# Nanobody substitutions against a DUF2237 domain-containing protein

The target was a DUF2237 domain-containing protein from Chytriomycetaceae: MFSRRIIASLRAPTLPIRPPSKLTVNQHRYFALHRQSTMPNSHASTQLNVYGEPMSTCCTNPMTGFFRTGSCETDEVNDVGIHTVCVRITSAFLDHQKELGNDLKTPRKEFGFPGLKDGDRWCVCARRWKQSIDDGVVAKVILQSTHIKTLRVLGMSVQDLQQYSE

The starting nanobody, numbered sequentially along its chain: QVQLVETGGGLVQAGGSLRLSCAASGNIFSRYHFGWYRQAPGKQRELVAAITDLGFASYADSVQGRFTISRDNAKNAVYLQMNSLTPEDTAVYFCNAYPPTAGIGSSGGQYWGQGTQVTVSS

In silico complex, binder last:
């Protein structure tokens, strides 16, 4: 006779990634730890990279990050652009982004933006990096310094990102 | 410089709808991220909806499924369609703009509108 469970589980389980609609476990930790921080240069230890480990510094010269801490830290309130991807900048990437209305070459002192050159590392808007990849302009990513929010925002796995790792 | 002007606020009954507009002036285009924020009396300002320079939208949990942010780069404008309004949505609504290069730890880099009042009566 049928000893196996009936096909009673007809509903597709949405729950593995039923993204709790909002936040993963790591993002809950992000909220809890980010609530108030005055620790100098400790932000990397409180926000997680794409591996779920404390995020490494992206670059301090130029000083990068939406918060200008050197790390690709983000929040849910101020960083609308989602500056979560630590990118090794190339001239091709800069030219491509400028052509598409994202001028990363010109200094903008009113925004504390230094202008970028080939070889710099910078915390780039996640969707702008993805745009460049989709257009065939590959700029490598430093995954240890790339915020875990990138995975959800771009719908990419760590394995997907590893193809672009430097 | 960039100036942002919100319009479309007003009084509406619960369950009703409003559409807010944010007109940007100056030399601002598709290169800016936009956010709609709101502040009720005695409350902290909160992010309601955001749209990136590439048009990707995100929403606060409290408005997900009821509000829709959109942008029209040709008109240099951003919109917030607010449906199924409740009294808890009563606030001053502000439009905000960043370029992708802006950071918070510098001498500036974001632009704010003056705000528009939304009042939802029972």
């Amino acid at each position: 006779m049928f000893s196996r469970r009936i096909i009673a589980s007809l509903r597709a389980p949405t729950l593995p990634i039923r993204p709790p609609s909002k936040l993963t476990v790591n993002q809950h930790r992000y909220f809890a730890l980010h609530r108030q921080s005055t620790m100098p240069n400790s932000h990397a230890s409180t926000q997680l990279n794409v591996y779920g480990e404390p995020m490494s510094t992206c670059c301090t010269n130029p000083m990068t990050g939406f918060f200008r801490t050197g790390s690709c830290e983000t929040d849910e309130v101020n960083d609308v652009g989602i500056h979560t991807v630590c990118v090794r900048i190339t001239s091709a990437f800069l030219d491509h982004q400028k052509e598409l209305g994202n001028d990363l070459k010109t200094p903008r002192k009113e925004f504390g933006f230094p202008g970028l050159k080939d070889g710099d590392r910078w915390c780039v808007c996640a969707r702008r990096w993805k745009q460049s990849i989709d257009d065939g302009v590959v700029a490598k990513v430093i995954l240890q310094s790339t915020h875990i929010k990138t995975l959800r925002v771009l719908g990419m796995s760590v394995q997907d990102l590893q193809q672009y790792s430097e | 410089q960039v100036q942002l002007v919100e319009t479309g606020g007003g009084l509406v009954q619960a369950g009703g709808s409003l559409r807010l507009s944010c007109a940007a002036s100056g030399n601002i285009f598709s290169r800016y991220h936009f956010g709609w924020y709101r502040q009720a009396p005695g409350k902290q300002r909160e992010l309601v909806a955001a749209i990136t320079d590439l048009g990707f939208a995100s929403y606060a949990d409290s408005v997900q499924g009821r509000f829709t942010i959109s942008r029209d780069n040709a008109k240099n404008a951003v919109y917030l369609q607010m449906n199924s309004l409740t009294p808890e949505d009563t606030a001053v609504y502000f439009c905000n703009a960043y370029p992708p290069t802006a950071g918070i730890g510098s001498s500036g880099g974001q632009y704010w509108g003056q705000g528009t009042q939304v009042t939802v009566s029972s």

All structures and changes in binding came from prediction, not from measurement.

## Step 1: Glu53 and Arg109

The starting design, as first parent, received glutamate in place of Asp53 and arginine in place of Gly109. Asp53, in CDR2, had formed a salt bridge with target Arg128; Gly109, in CDR3, had grazed target Glu110 and Phe111. Given both substitutions, the variant was expected to fall far short of the parent in binding. No reliable pose emerged to explain why, and the pair was dropped.

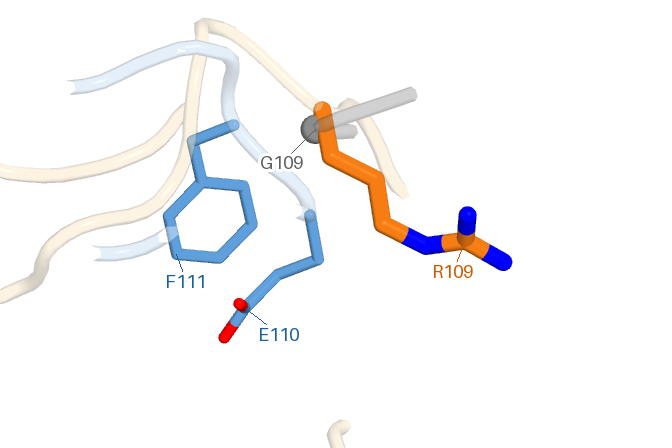
Arginine (orange) in place of Gly109 (gray), overlaid on the parent's pose, with target Glu110 and Phe111 (blue). In every panel, a dashed line is a polar contact in that particular model; the text goes by what most predictions agree on, which may be fewer bonds.

## Step 2: Thr53 and Trp109

Next came threonine in place of the salt-bridging Asp53 and tryptophan in place of the peripheral Gly109. All told, predicted binding was much weaker. The complex was uncertain, but threonine could not have supplied aspartate's charge, and tryptophan may have added unwelcome bulk.

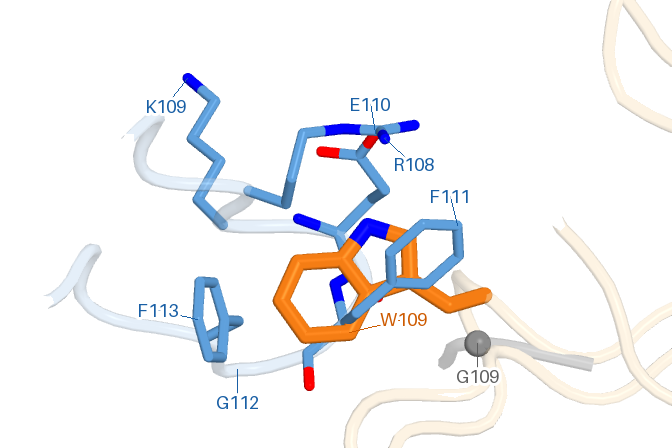
Tryptophan in place of Gly109, overlaid near target Arg108 through Phe113.

## Step 3: Ser103

CDR3 received serine in place of Gly103, which had lightly touched target Phe66, Arg68 and Phe111. By prediction, this left the binder holding far less tightly. It found no dependable pose; perhaps the loop needed glycine's small size or backbone freedom.

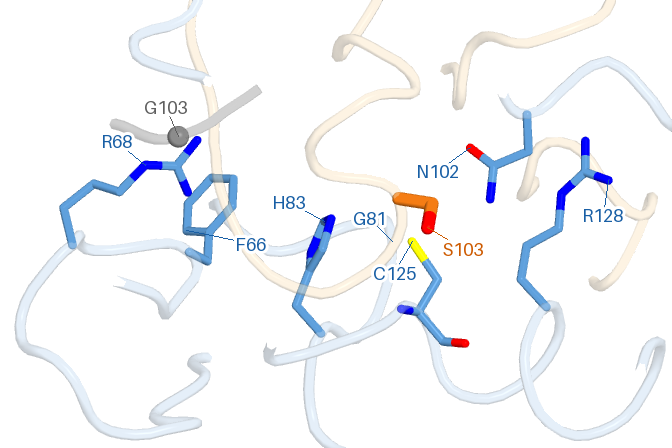
Serine in place of Gly103, overlaid near target Phe66, Arg68 and His83.

## Step 4: Asn33

CDR1 took asparagine in place of His33, which had rested against target Val80 and Gly81. Given this substitution, binding was expected to fall well below the parent's. The variant could not be placed reliably, suggesting that this parent depended on the ring's packing.

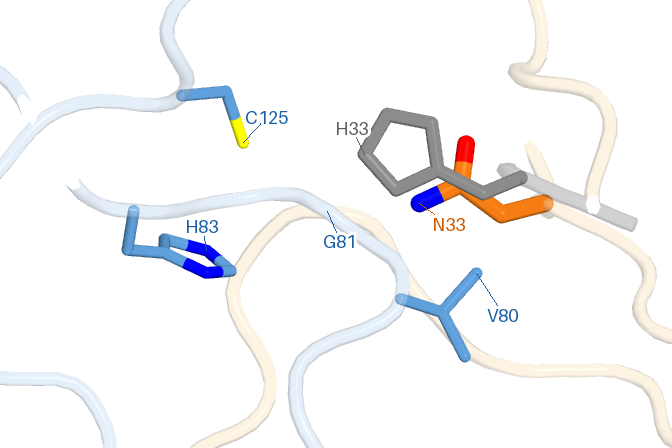
Asparagine in place of His33, with target Val80 and Gly81.

## Step 5: Val52 and Asn104

This step put valine in place of Thr52, a CDR2 residue that had brushed target Val80, and asparagine in place of Ile104. In CDR3, Ile104 had lain against target Phe66, Phe67 and Asn78, sharing a backbone hydrogen bond with Phe66. All told, the variant was predicted to bind more weakly.

Asn104 kept those contacts and Val52 packed against target Val80, but a shifted pose brought binder Arg31 near target Arg108. Charge repulsion, the lost hydroxyl or a polar amide against aromatic rings could each have contributed.

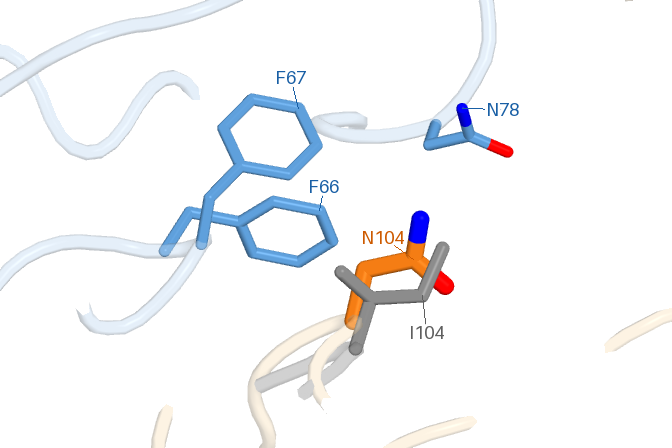
Asparagine in place of Ile104, with target Phe66, Phe67 and Asn78.

## Step 6: Tyr53 and Ala100

Tyrosine in place of Asp53, the partner of target Arg128, accompanied alanine in place of Pro100. That CDR3 proline had contacted target Asn102 and hydrogen-bonded through its backbone to target His83. The pair left modelled binding far looser, with no trustworthy pose. Lost charge or lost loop rigidity may have been responsible.

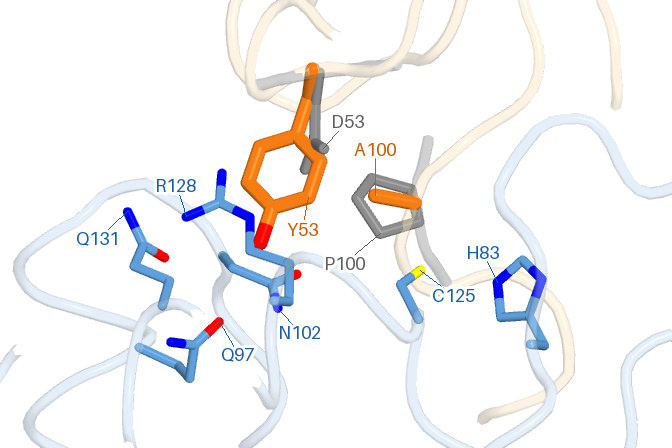
Tyrosine in place of Asp53 and alanine in place of Pro100, overlaid near target His83, Asn102 and Arg128.

## Step 7: Ala52

The binder received alanine in place of Thr52, at the edge of target Val80. Given alanine, it was expected to fall short of the parent in binding. The glancing contact persisted, but the pose moved: binder Tyr37 lost its hydrogen bond to the backbone of target Val77, and binder Leu54 left target Gln131. As with valine, the missing hydroxyl may have mattered.

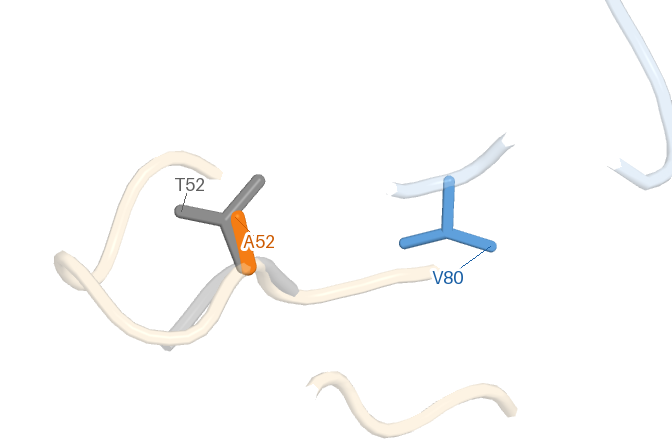
Alanine in place of Thr52, with target Val80, in the variant's pose.

## Step 8: Val51 and Ala107

CDR2 took valine in place of Ile51, which had skimmed target Val80, and CDR3 took alanine in place of Ser107, which had skimmed target Lys109 and Glu110. All told, predicted binding was about the same, and the parent stayed. After a shift in pose, Val51 still grazed target Val80 and Ala107 only target Glu110, suggesting that both positions were peripheral.

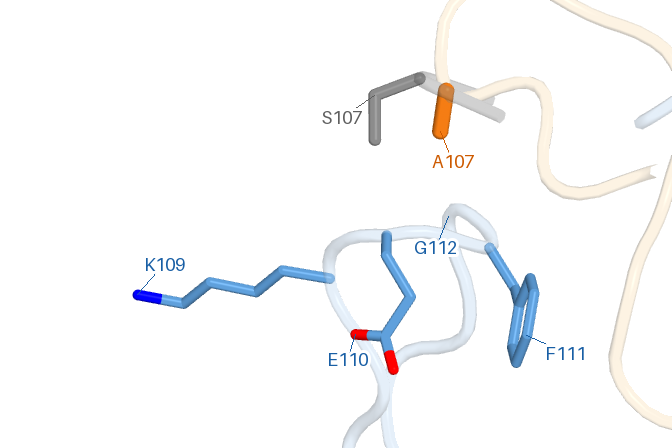
Alanine in place of Ser107, with target Lys109 and Glu110, in the variant's pose.

## Step 9: Asp50

CDR2 received aspartate in place of Ala50, whose methyl group had sat against target Val80. This was predicted to leave the binder far less tightly bound. It adopted a different pose, where Asp50 had no lasting target contact. Burying a charge against valine was probably too costly.

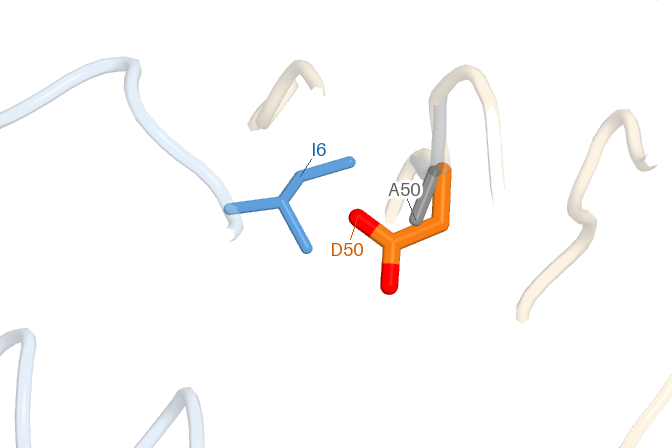
Aspartate in place of Ala50, with target Ile6, in the variant's pose.

## Step 10: Asn53

The sole substitution was asparagine in place of Asp53, opposite target Arg128. Given the amide, the variant was expected to trail the parent's binding by a wide margin. No convincing pose remained. Because asparagine nearly matched aspartate in shape, the result pointed to the negative charge.

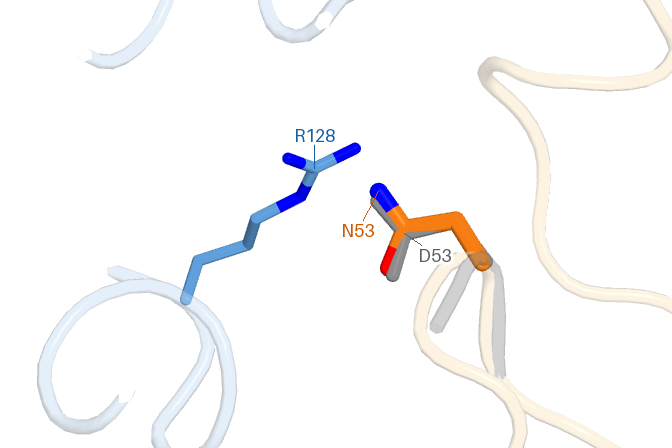
Asparagine in place of Asp53, overlaid near target Arg128.

## Step 11: Arg100 and Phe102

CDR3 took arginine in place of Pro100, which had engaged target His83 and Asn102, and phenylalanine in place of Ala102, which had met target Phe111. All told, computed binding was far weaker. The pose was unresolved; either large side chain might have crowded the loop.

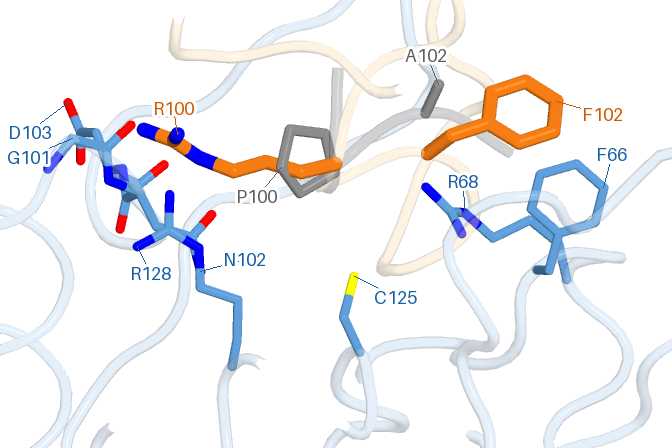
Arginine in place of Pro100 and phenylalanine in place of Ala102, overlaid near target Phe66, Arg68 and Asn102.

## Step 12: Arg53

This step put arginine in place of Asp53, the counter-charge to target Arg128. The substitution left predicted binding much looser. No pose was well supported, plausibly because an attractive pair had become two repelling positive charges.

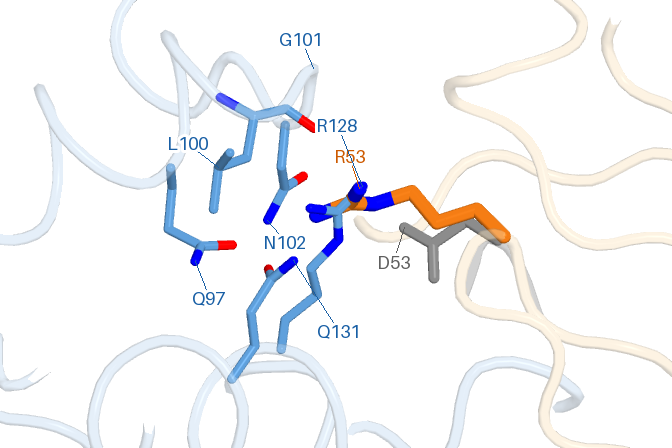
Arginine in place of Asp53, overlaid near target Arg128 and Gln131.

## Step 13: Trp50 and Leu56

CDR2 received tryptophan in place of Ala50 and leucine in place of Phe56. The old residues had packed against target Val80 and Arg127, respectively. Given this pair, binding was expected to fall far below the parent's. The binder's placement was uncertain; tryptophan may not have fitted, and leucine offered arginine no aromatic face.

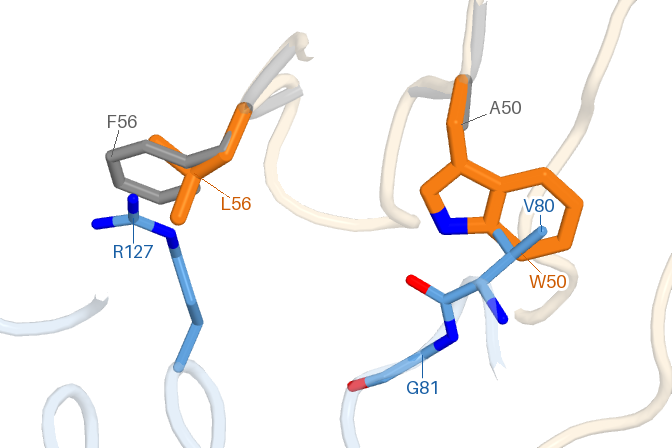
Tryptophan in place of Ala50 and leucine in place of Phe56, overlaid near target Val80 and Arg127.

## Step 14: Tyr56 and Arg107

The parent, still the starting design, took tyrosine in place of Phe56, beside target Arg127, and arginine in place of Ser107, at the fringe of target Lys109 and Glu110. All told, the variant was predicted to bind more strongly, and it became the parent.

Tyr56 preserved the aromatic packing against target Arg127, while Arg107 found no steady target partner. The pose shifted, and binder Tyr98 lost its hydrogen bond to the backbone of target Asn78. These contacts did not explain the gain or single out either substitution.

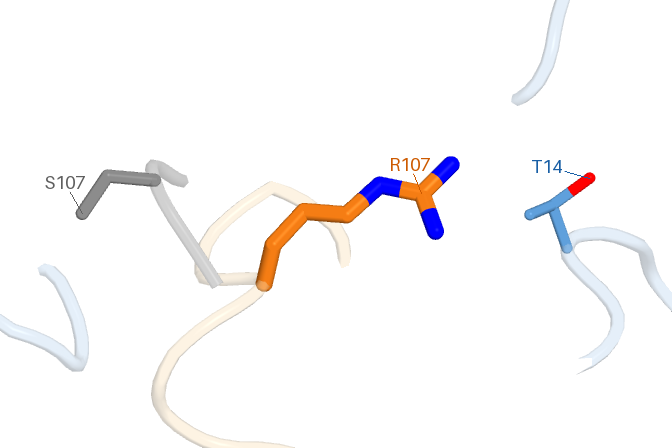
Arginine in place of Ser107, with target Thr14, in the variant's pose.

## Step 15: Ile34 and Ser52

Isoleucine in place of Phe34, in CDR1, came with serine in place of Thr52. Both old residues had only brushed target Val80. By prediction, the pair left the binder holding more tightly, and both were carried forward.

Ile34 made no stable target contact, and Ser52 still grazed target Val80. The pose shifted, and the binder's Tyr37 and Leu54 lost the same contacts as in step 7, so those seemed dispensable. Serine retained the hydroxyl that valine and alanine lacked, but its effect could not be separated from isoleucine's.

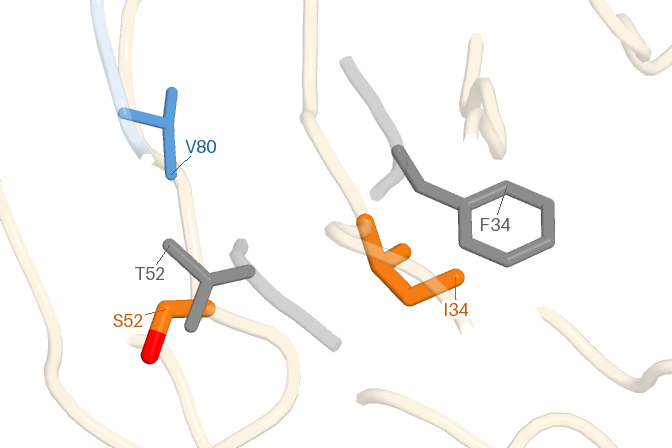
Isoleucine in place of Phe34 and serine in place of Thr52, with target Val80.

## Step 16: Glu103 and Asp109

CDR3 received glutamate in place of Gly103, which in this parent shared a backbone hydrogen bond with target Phe111, and aspartate in place of Gly109, which grazed target Glu110 and Phe111. Given both, the variant was expected to fall far short of the parent in binding, and was discarded.

Glu103 formed a salt bridge with target Arg68 and Asp109 met target Phe111, but the pose moved, and binder positions 103 and 106 lost their hydrogen bonds to the Phe111 backbone. The new charge pair apparently could not offset a disturbed loop.

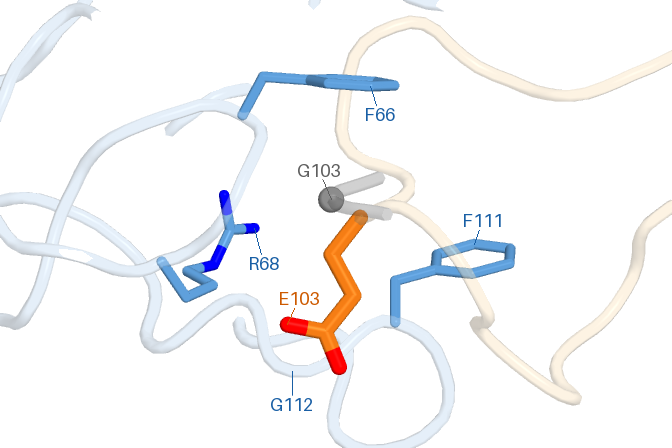
Glutamate in place of Gly103, with target Arg68 and Phe111.

## Step 17: Asn33

Asparagine in place of His33 was tried on the current parent, where histidine still lay against target Val80 and Gly81. All told, predicted binding was stronger, and the substitution was kept. In a shifted pose, Asn33 packed against target Val80 alone, which did not explain the gain. The reversal from step 4 implied that the intervening substitutions had changed what suited this position.

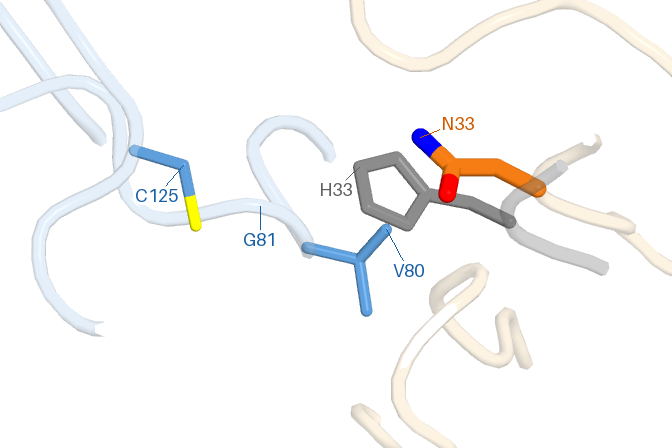
Asparagine in place of His33, with target Val80, Gly81 and Cys125.

## The resulting design and the target's preferences

The best design came from step 17. It carried Asn33, Ile34, Ser52, Tyr56 and Arg107, had a confidently modelled interface, and was predicted to bind far better than the start.

Its sequence: QVQLVETGGGLVQAGGSLRLSCAASGNIFSRYNIGWYRQAPGKQRELVAAISDLGYASYADSVQGRFTISRDNAKNAVYLQMNSLTPEDTAVYFCNAYPPTAGIGSRGGQYWGQGTQVTVSS

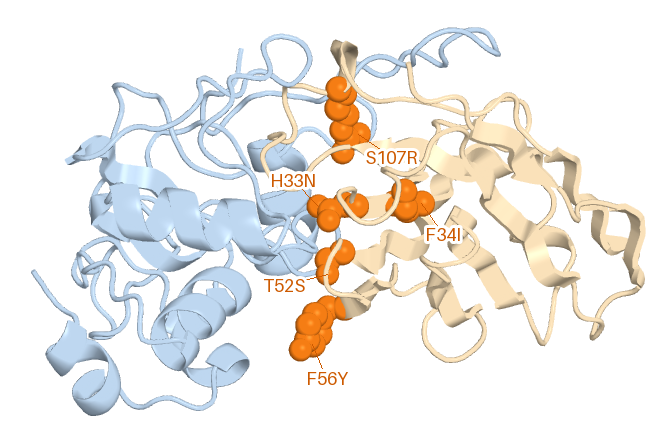
The final complex, with the target pale blue, the binder pale orange and substituted side chains as orange spheres.

Against the target's helical Arg127 and Arg128, the predictions favored an aromatic ring at binder position 56 and aspartate at 53. Around target Val80, they favored a small, uncharged residue at binder position 50 and, apparently, a hydroxyl at 52. Asparagine suited position 33 only alongside the other retained substitutions.

In the binder's CDR3, they favored keeping Pro100 and Thr101, whose backbones bonded to target His83 and Arg68, small Ala102 and Gly103, and hydrophobic Ile104 against target Phe66 and Phe67. Binder Tyr98, Pro99, Ser106 and Tyr111 helped surround target Phe111.

The predictions disfavored neutralizing or reversing the charge at 53, placing a charge at 50, and giving 103 a side chain. Bulk at 50, 100, 102 or 109 also looked risky, though it was tested only in paired substitutions.